# Shaping a minibinder for dipicolinic acid synthetase

The starting design is an 82-residue helical minibinder that sits against the B subunit of Sulfobacillus dipicolinic acid synthetase, mainly through its second and third helices.

Target: MGRLSDVRIGVAMAASHCNLGRAVATMKELVDEGALVTPVISSSILSVATRFGTPDYWRDQITTIANGEVLQSIPDVEPSGPQHWFDVVLVMPCTGNTLAKLANAINDSPVTMAVKAQLRNGRPVVLAITSNDLLGMNAMNLGRLLVARNIYFVPFGQDDPINKPRSLDAHLELTVDTIQAALRGEQLQPILVPWHER

Starting design: SDFFDFEDDDDMTPEDVREEGEEILRKLLREYDAGIIPRSTLLINLSIQREFFLRLAQATGGDPDFVAMYEETQEAERYARR

Predicted structure:
């Protein structure tokens, strides 16, 4: 049995298109560890695929990994809180825009609604952050979420400190470990993990 | 770019998409070379990115940035399989 056997995970993806590959790869890992994955997507995750003519393929890939159920609207997601659909909600990737919305209670998408519903019912949310401005304009939004109850972070660090000094990126290889800790009410430590030089 | 600018969701060019793909490829190879992720994890990620850019290249009739990223990802797959 895998490390996440029968753990119900809502995977909320408000991604740039290129992080879609990383998100899909991580969802496959969660399923391989025995998790019951329900993707929650916003229209922006498929915007590049839609503009350039590939949306059906990627929607089909996400559906296949999730064994058929994908949540794509606020009404689809709202019952997840009170009906206790998820043991944990993973936001992967959690972009700077998504992080800002979460920090400021802006719930205008299926992704942000999934987080709101989960937290309102006292259950864990895990954030896998990626953004070029988390040590810039988004720093205070990051600070607000770092002290929030029931919010846990996949450990992160400066991914390109010379060329992108304000950028932080999560170490997605630590996602399963982070979820296991979050299910115990614990933040996986160390939360700051350097990215390797060359 | 400006913190309040939402253009990365709606206005990305094929060059912008390629640049993000190159960044992700670079991060994956760095983690693999450092022993942080196993070959199997690297290969899964590379196959997904290769397929993503292959389909974009096909749908656009061979946009050069999508073709280039597809080829770069294939090269990384060959490196990983050595």
């Amino acid at each position: 049995m895998g490390r996440l056997s029968d753990v119900r995970i809502g995977v909320a993806m408000a991604a740039s298109h290129c992080n879609l590959g990383r998100a899909v790869a991580t969802m496959k890992e969660l399923v391989d560890e025995g998790a019951l994955v329900t993707p929650v997507i916003s229209s922006s995750i498929l915007s590049v695929a839609t503009r350039f003519g590939t949306p059906d393929y990627w929607r089909d890939q996400i559906t296949t990994i999730a064994n058929g159920e994908v949540l794509q609207s606020i009404p689809d997601v709202e019952p997840s809180g009170p009906q206790h659909w998820f043991d944990v909600v993973l936001v992967m990737p959690c972009t700077g825009n998504t992080l800002a919305k979460l920090a400021n209670a802006i719930n205008d998408s299926p992704v942000t609604m999934a987080v709101k519903a989960q937290l309102r019912n006292g259950r864990p949310v895990v954030l896998a952050i990626t953004s070029n401005d988390l040590l810039g304009m988004n720093a205070m939004n990051l600070g607000r979420l770092l002290v929030a109850r029931n919010i846990y972070f996949v450990p992160f660090g400066q991914d390109d400190p010379i060329n992108k000094p304000r950028s932080l990126d999560a170490h997605l290889e630590l996602t399963v470990d982070t979820i296991q800790a979050a299910l115990r009410g614990e933040q996986l430590q160390p939360i700051l993990v350097p990215w390797h030089e060359r | 770019s400006d913190f309040f600018d939402f253009e990365d969701d709606d206005d990305m060019t094929p060059e912008d998409v390629r640049e993000e793909g190159e960044e992700i490829l670079r991060k994956l190879l760095r983690e693999y070379d450092a022993g942080i992720i196993p070959r199997s994890t690297l290969l899964i990620n590379l196959s997904i990115q290769r397929e993503f850019f292959l389909r974009l290249a096909q749908a656009t009739g061979g946009d050069p940035d999508f073709v280039a990223m597809y080829e770069e990802t294939q090269e990384a797959e060959r490196y990983a399989r050595r």

On binder helix 2, V17, E20 and I24 meet target H17 and C18, while E23 and K27 form salt bridges. On helix 3, I48 and F52 rest against target W58. All structures and binding effects here are computed, not measured.

Each design mutates the working design, the best so far. Target residues are always marked as such; all others belong to the binder.

## 1. D8N, R30K

D8 has no steady target contact, and R30 hydrogen-bonds to the backbone of target D159. Do these mutations improve affinity?

Prediction: No, computed affinity drops sharply, and no reliable pose emerges. The shorter lysine may miss arginine's hydrogen bond, though D8N could also contribute.

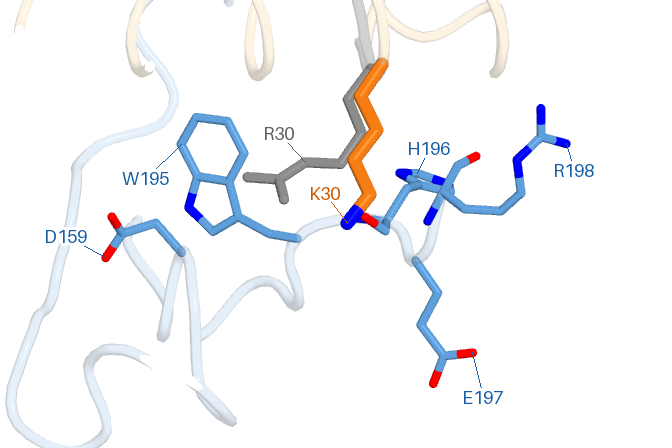
R30K overlaid on the earlier pose, with the old side chain gray, the new one orange, and target residues including D159 and W195 blue. Only one of the repeated predictions is pictured each time, with dashes for its possible hydrogen bonds; the text follows the consensus of the predictions, so the two can differ.

## 2. R55H, T73Y

R55 lies against target T54 and Y57, while T73 makes no lasting contact. Would these mutations raise or lower binding?

Prediction: Raise it, most likely, and both enter the working design. H55 keeps the same partners, but the pose shifts and E20 gains hydrogen bonds to target N19 and the target C18 backbone. Those bonds may explain the gain, which cannot be assigned to either mutation alone.

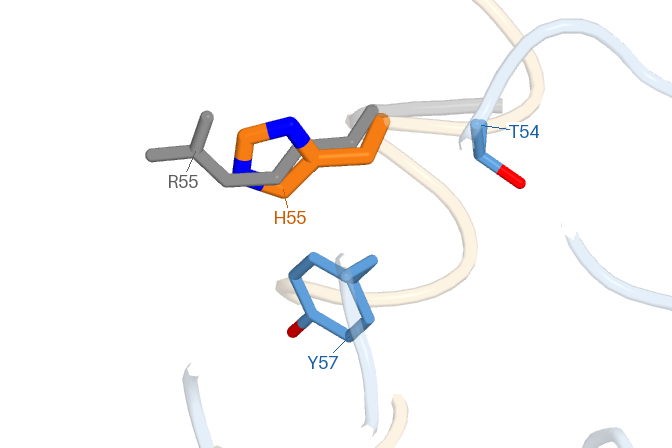
R55H beside target T54 and Y57.

## 3. I24N, E51V

I24 nestles among target C18, N19 and R22, and E51 grazes target Y57. Are these mutations likely to reinforce the interaction?

Prediction: No, they likely undermine it severely. The binder has no convincing placement, perhaps because polar asparagine replaces isoleucine's packing poorly.

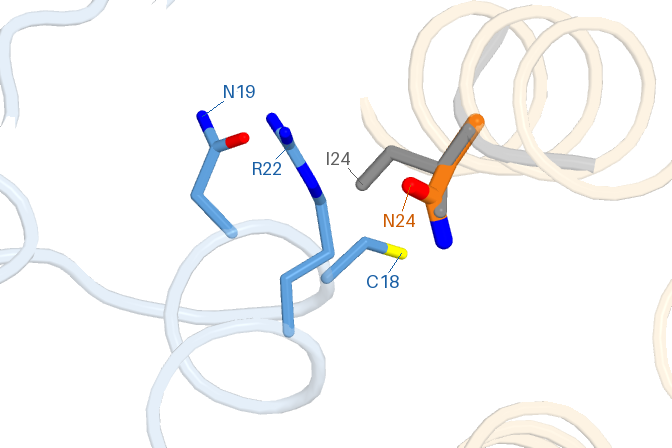
I24N overlaid on the earlier pose, near target C18, N19 and R22.

## 4. E7H, Q49S, F66W

E7 brushes target S44, Q49 hydrogen-bonds to the target C18 backbone, and F66 contacts target F52. Does this combination improve affinity?

Prediction: No, modelled affinity falls steeply, leaving the pose uncertain. Serine may be too short for the hydrogen bond, or tryptophan too bulky.

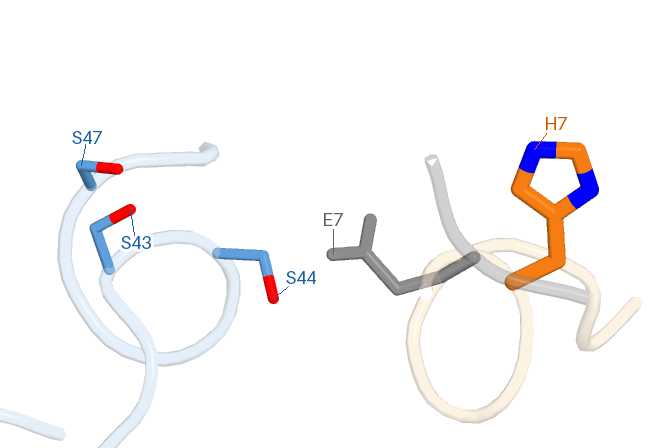
E7H near target S43, S44 and S47.

## 5. D11E, E20Y

D11 skims target R51, while E20 hydrogen-bonds to target C18 and N19. Should binding rise or fall?

Prediction: It should fall a long way, with no dependable pose. A tyrosine ring probably cannot reproduce the carboxylate's hydrogen bonding.

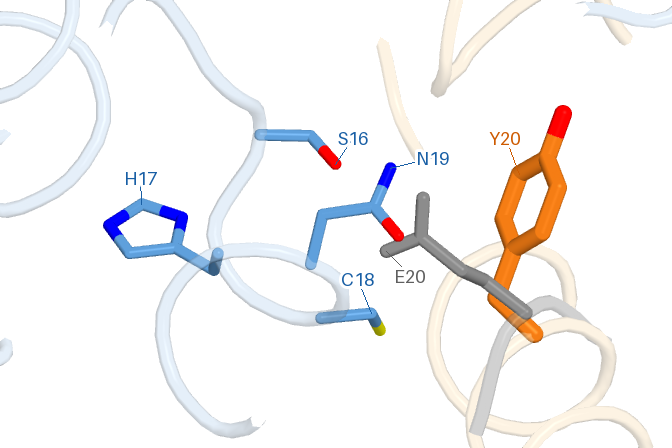
E20Y near target H17, C18 and N19.

## 6. E7D, G21A, I44D

E7 and G21 lightly touch target S44 and C18, respectively, and I44 rests on target A25. Is the interaction likely to be reinforced?

Prediction: No, it is likely much weakened. D44 forms a salt bridge with target K28, but the pose shifts and E20 loses its bonds to target C18 and N19. The new charge pair apparently cannot compensate.

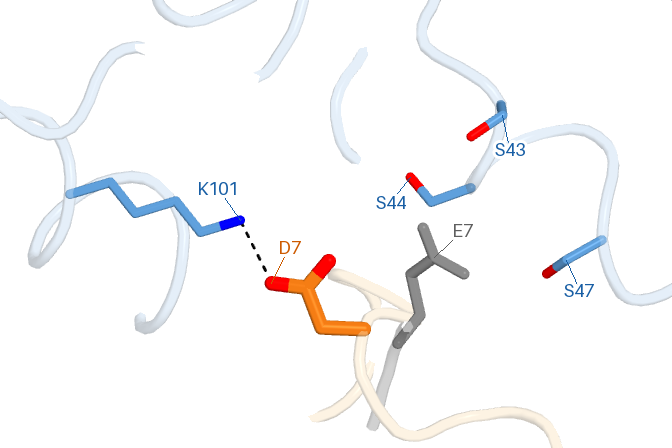
E7D near target S44 and K101.

## 7. F52L, H55I, T60L

Binder F52 contacts target H17, Y57 and W58. H55 meets target T54 and Y57, and T60 grazes target F52. Do these mutations improve affinity?

Prediction: No, predicted affinity drops. L60 packs against target F52, but the binder shifts, bringing L52 to target G21 and R22, and I55 toward target V24 and A25. This plausibly costs more than it gains, since V17 leaves target H17 and E20 leaves target C18.

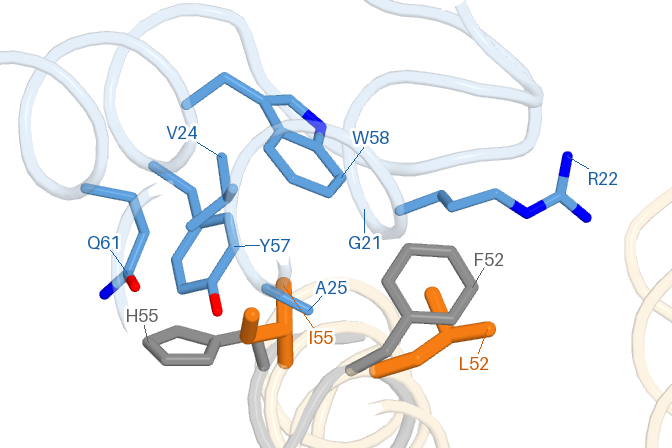
H55I and F52L near target G21, R22 and W58, with the old binder overlaid on the new pose.

## 8. D10A, T41K, Q49M

The old side chains all make hydrogen bonds: D10 to target S47, T41 to target E29, and Q49 to the target C18 backbone. Would replacing them raise or lower binding?

Prediction: Lower it, most likely. A10 keeps a backbone bond to target R51, while K41 and M49 touch their old partners without hydrogen bonding. Packing alone seems a poor substitute.

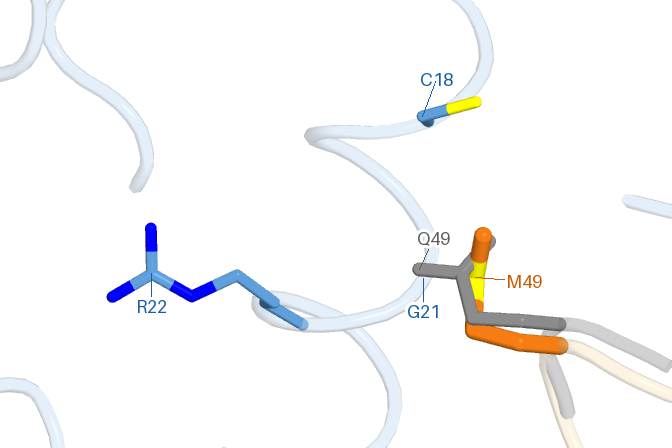
Q49M beside target C18, G21 and R22.

## 9. Q49L, F66L

Q49 bonds to the target C18 backbone, and F66 leans on target F52. Are leucines likely to reinforce the interaction?

Prediction: No, they likely undermine it badly, and the pose is unresolved. Leucine offers neither glutamine's amide nor phenylalanine's ring, and either loss could matter.

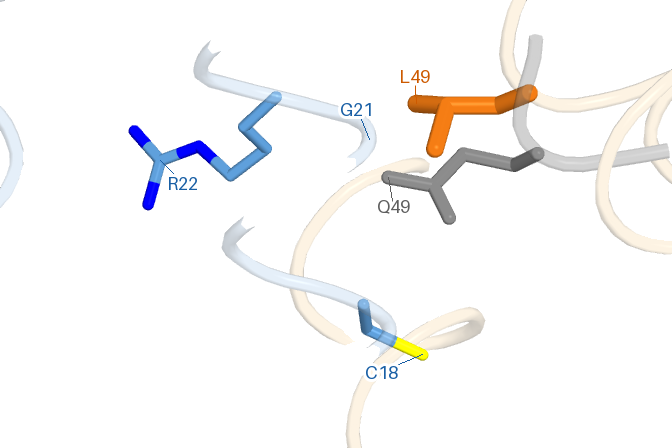
Q49L near target C18, G21 and R22.

## 10. D9Y, M12D, V17N

D9 hydrogen-bonds to target S16. M12 and V17 pack against target H17, with V17 also reaching target F52. Does this set improve affinity?

Prediction: No, computed affinity drops heavily, without a credible pose. Making two nonpolar side chains polar may spoil the packing around target H17.

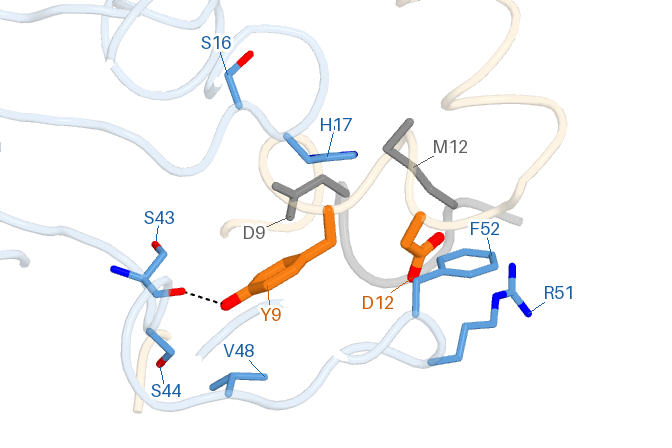
D9Y and M12D near target S16, H17 and R51.

## 11. I24D, H55V

I24 contacts target C18, N19 and R22, while H55 lies on target T54 and Y57. Is binding expected to rise or fall?

Prediction: A large fall is expected. In a shifted pose, D24 has no stable partner, V55 moves to target V24 and W58, and E23 nears the like-charged target D160. Aspartate seems ill suited to position 24, despite the nearby target arginine.

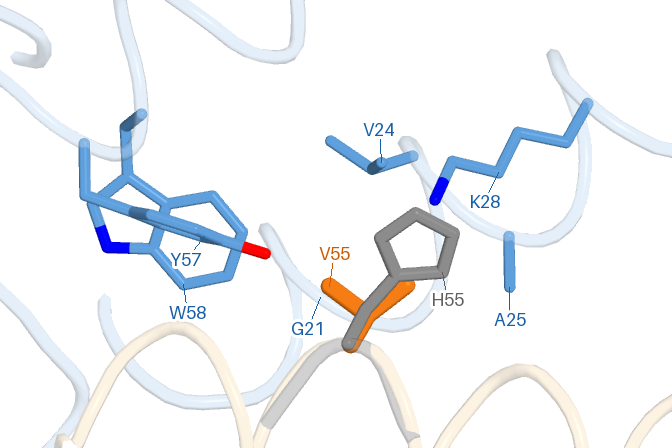
H55V near target V24 and W58, with the old binder overlaid on the new pose.

## 12. E7Y, V17L

E7 only brushes target S44, whereas V17 fits against target H17 and F52. Are larger side chains likely to reinforce the interaction?

Prediction: No, they likely weaken it greatly. Leucine may crowd the site, but there is no trustworthy pose to confirm this.

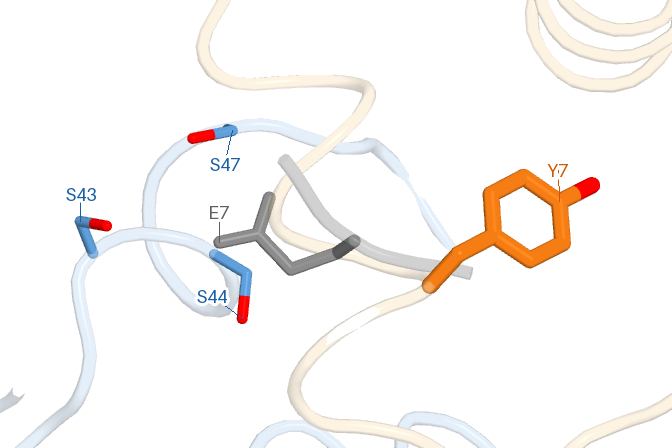
E7Y near target S43, S44 and S47.

## 13. E7D, M12W

E7 skims target S44. M12 contacts target H17 and bonds through its backbone to target R51. Does this pair improve affinity?

Prediction: No, modelled affinity plunges, and the binder finds no clear placement. Tryptophan's bulk might distort the binder loop beside target R51.

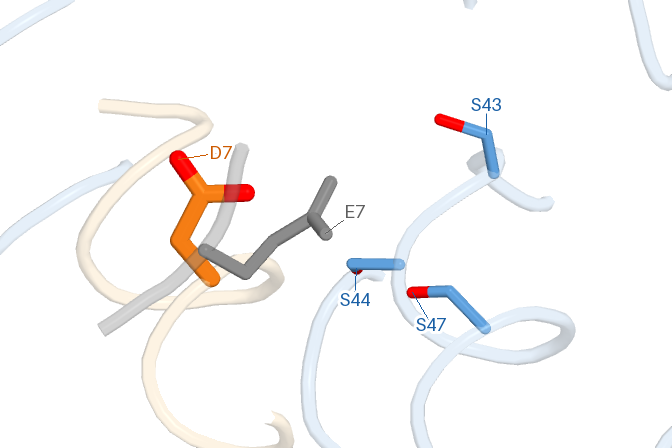
E7D overlaid on the earlier pose, near target S43, S44 and S47.

## 14. I24M, I48Q, F52A

I24 meets target C18, N19 and R22; I48 covers target G21, V24, A25 and W58; binder F52 touches target H17, Y57 and W58. Would these mutations raise or lower binding?

Prediction: Most likely lower it, by a wide margin. M24 keeps its partners, but Q48 makes only glancing contacts, and both A52 and V17 lose target H17. Thinner nonpolar packing along helix 3 is a plausible cause.

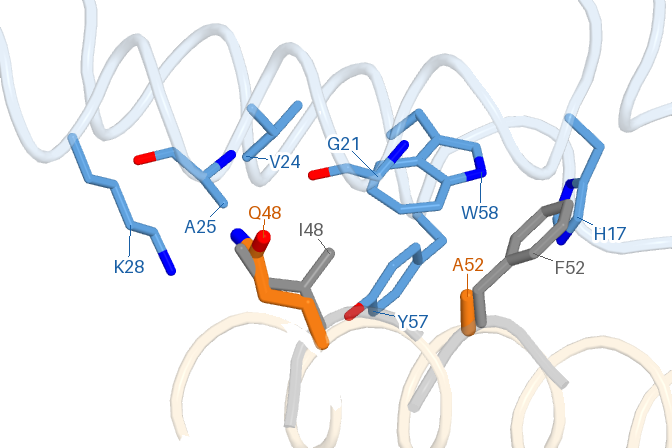
I48Q and F52A near target H17, V24 and W58.

## 15. F4D, D10E, N45H

F4 has no steady partner, D10 hydrogen-bonds to target S47 and R51, and N45 rests on target A25. Is this combination likely to reinforce the interaction?

Prediction: Yes, likely so, and all three join the working design. H45 keeps target A25, adds target R22 and hydrogen-bonds to target E29. D4 and E10 merely graze target N97 and R51, respectively. Histidine's wider reach may help, though its effect is not isolated.

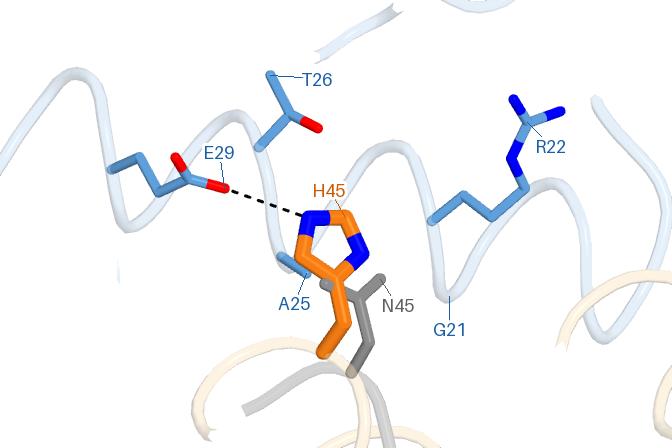
N45H beside target R22, A25 and E29.

## 16. E31L, Q49F, H55Q

E31 touches target W195 and sits near the like-charged target E173. Q49 bonds to the target C18 backbone, and H55 contacts target T54 and Y57. Do these mutations improve affinity?

Prediction: No, predicted affinity drops sharply. L31 meets target E173, F49 lies on target G21 and R22, and Q55 retains only target Y57. Positions 20 and 49 both lose their bonds to target C18, probably outweighing any relief of charge repulsion.

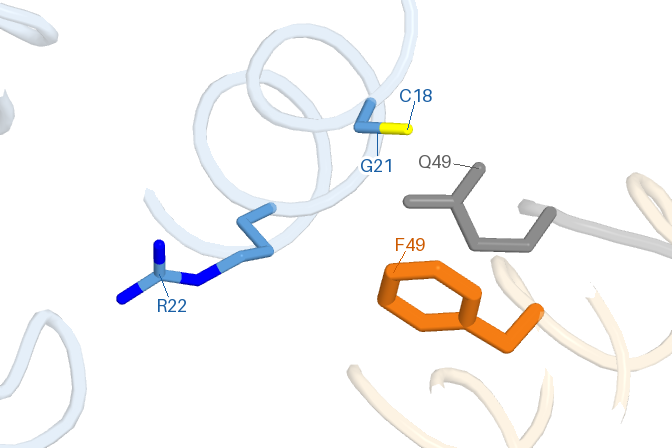
Q49F near target C18, G21 and R22.

## 17. I48V, F52M

I48 covers target G21, V24, A25 and W58, while binder F52 contacts target H17, C18, Y57 and W58. Would this pair raise or lower binding?

Prediction: Raise it, most likely, and both are carried forward. Binder V48 trades target W58 for target K28. M52 still spans target H17, C18 and W58, and H55 gains a hydrogen bond to the target T54 backbone. Slimmer side chains that remain nonpolar may let helix 3 settle better.

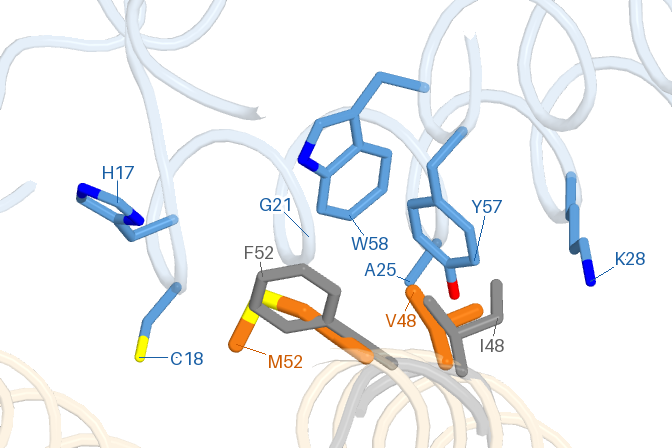
I48V and F52M among target H17, C18, K28 and W58.

## 18. D2S, I44L, M52K

D2 contacts target S42 and S44, I44 rests on target A25 and K28, and M52 spans target H17, C18 and W58. Is the interaction likely to be reinforced?

Prediction: No, it is likely undermined severely. S2 only brushes target K164, L44 meets target K28 and E29, and K52 keeps only target W58. A charge at position 52 may disrupt nearby packing, as V17 and I24 also lose target H17 and C18, respectively.

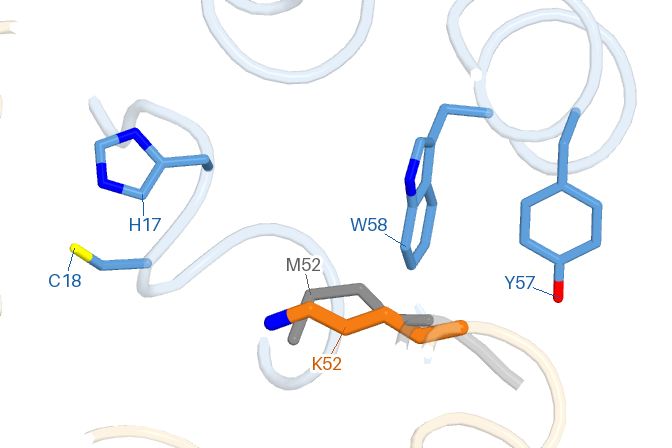
M52K near target H17, C18 and W58.

## The final design and what the target wants

Design 17 is the best overall and is predicted to bind far better than the start. It carries F4D, D10E, N45H, I48V, F52M, R55H and T73Y.

Final design: SDFDDFEDDEDMTPEDVREEGEEILRKLLREYDAGIIPRSTLLIHLSVQREMFLHLAQATGGDPDFVAMYEEYQEAERYARR

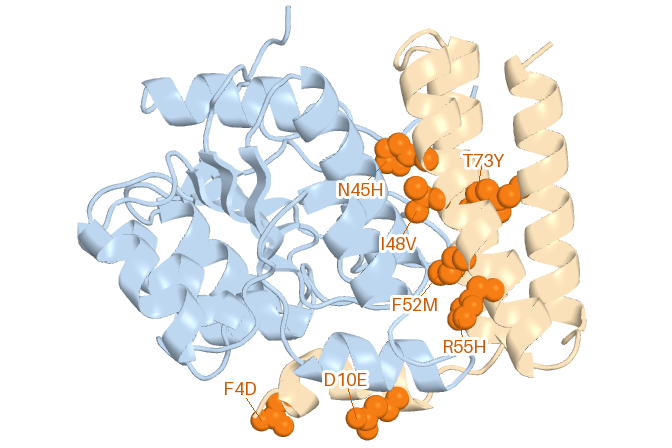
The final complex, with the target pale blue, the binder pale orange and the mutated side chains as orange spheres.

The predictions favor a binder anchored around target H17, C18 and N19. Glutamate at 20 and glutamine at 49 supply hydrogen bonds, surrounded by nonpolar valine at 17, isoleucine at 24 and methionine at 52.

Along helix 3, they favor isoleucine at 44 and compact valine at 48 against target A25 and K28, with histidines at 45 and 55 bonding to target E29 and the target T54 backbone. The final design also retains salt bridges from E23 to target K164 and from K27 to target D159 and D169, while P14, L56 and F66 surround target F52.

The predictions disfavor replacing Q49, putting polar side chains at 17, 24 or 48, and placing a charge or a very small residue at 52. New contacts elsewhere do not appear to repay lost hydrogen bonds to target C18. Because every design combines mutations, these single-position preferences remain inferences.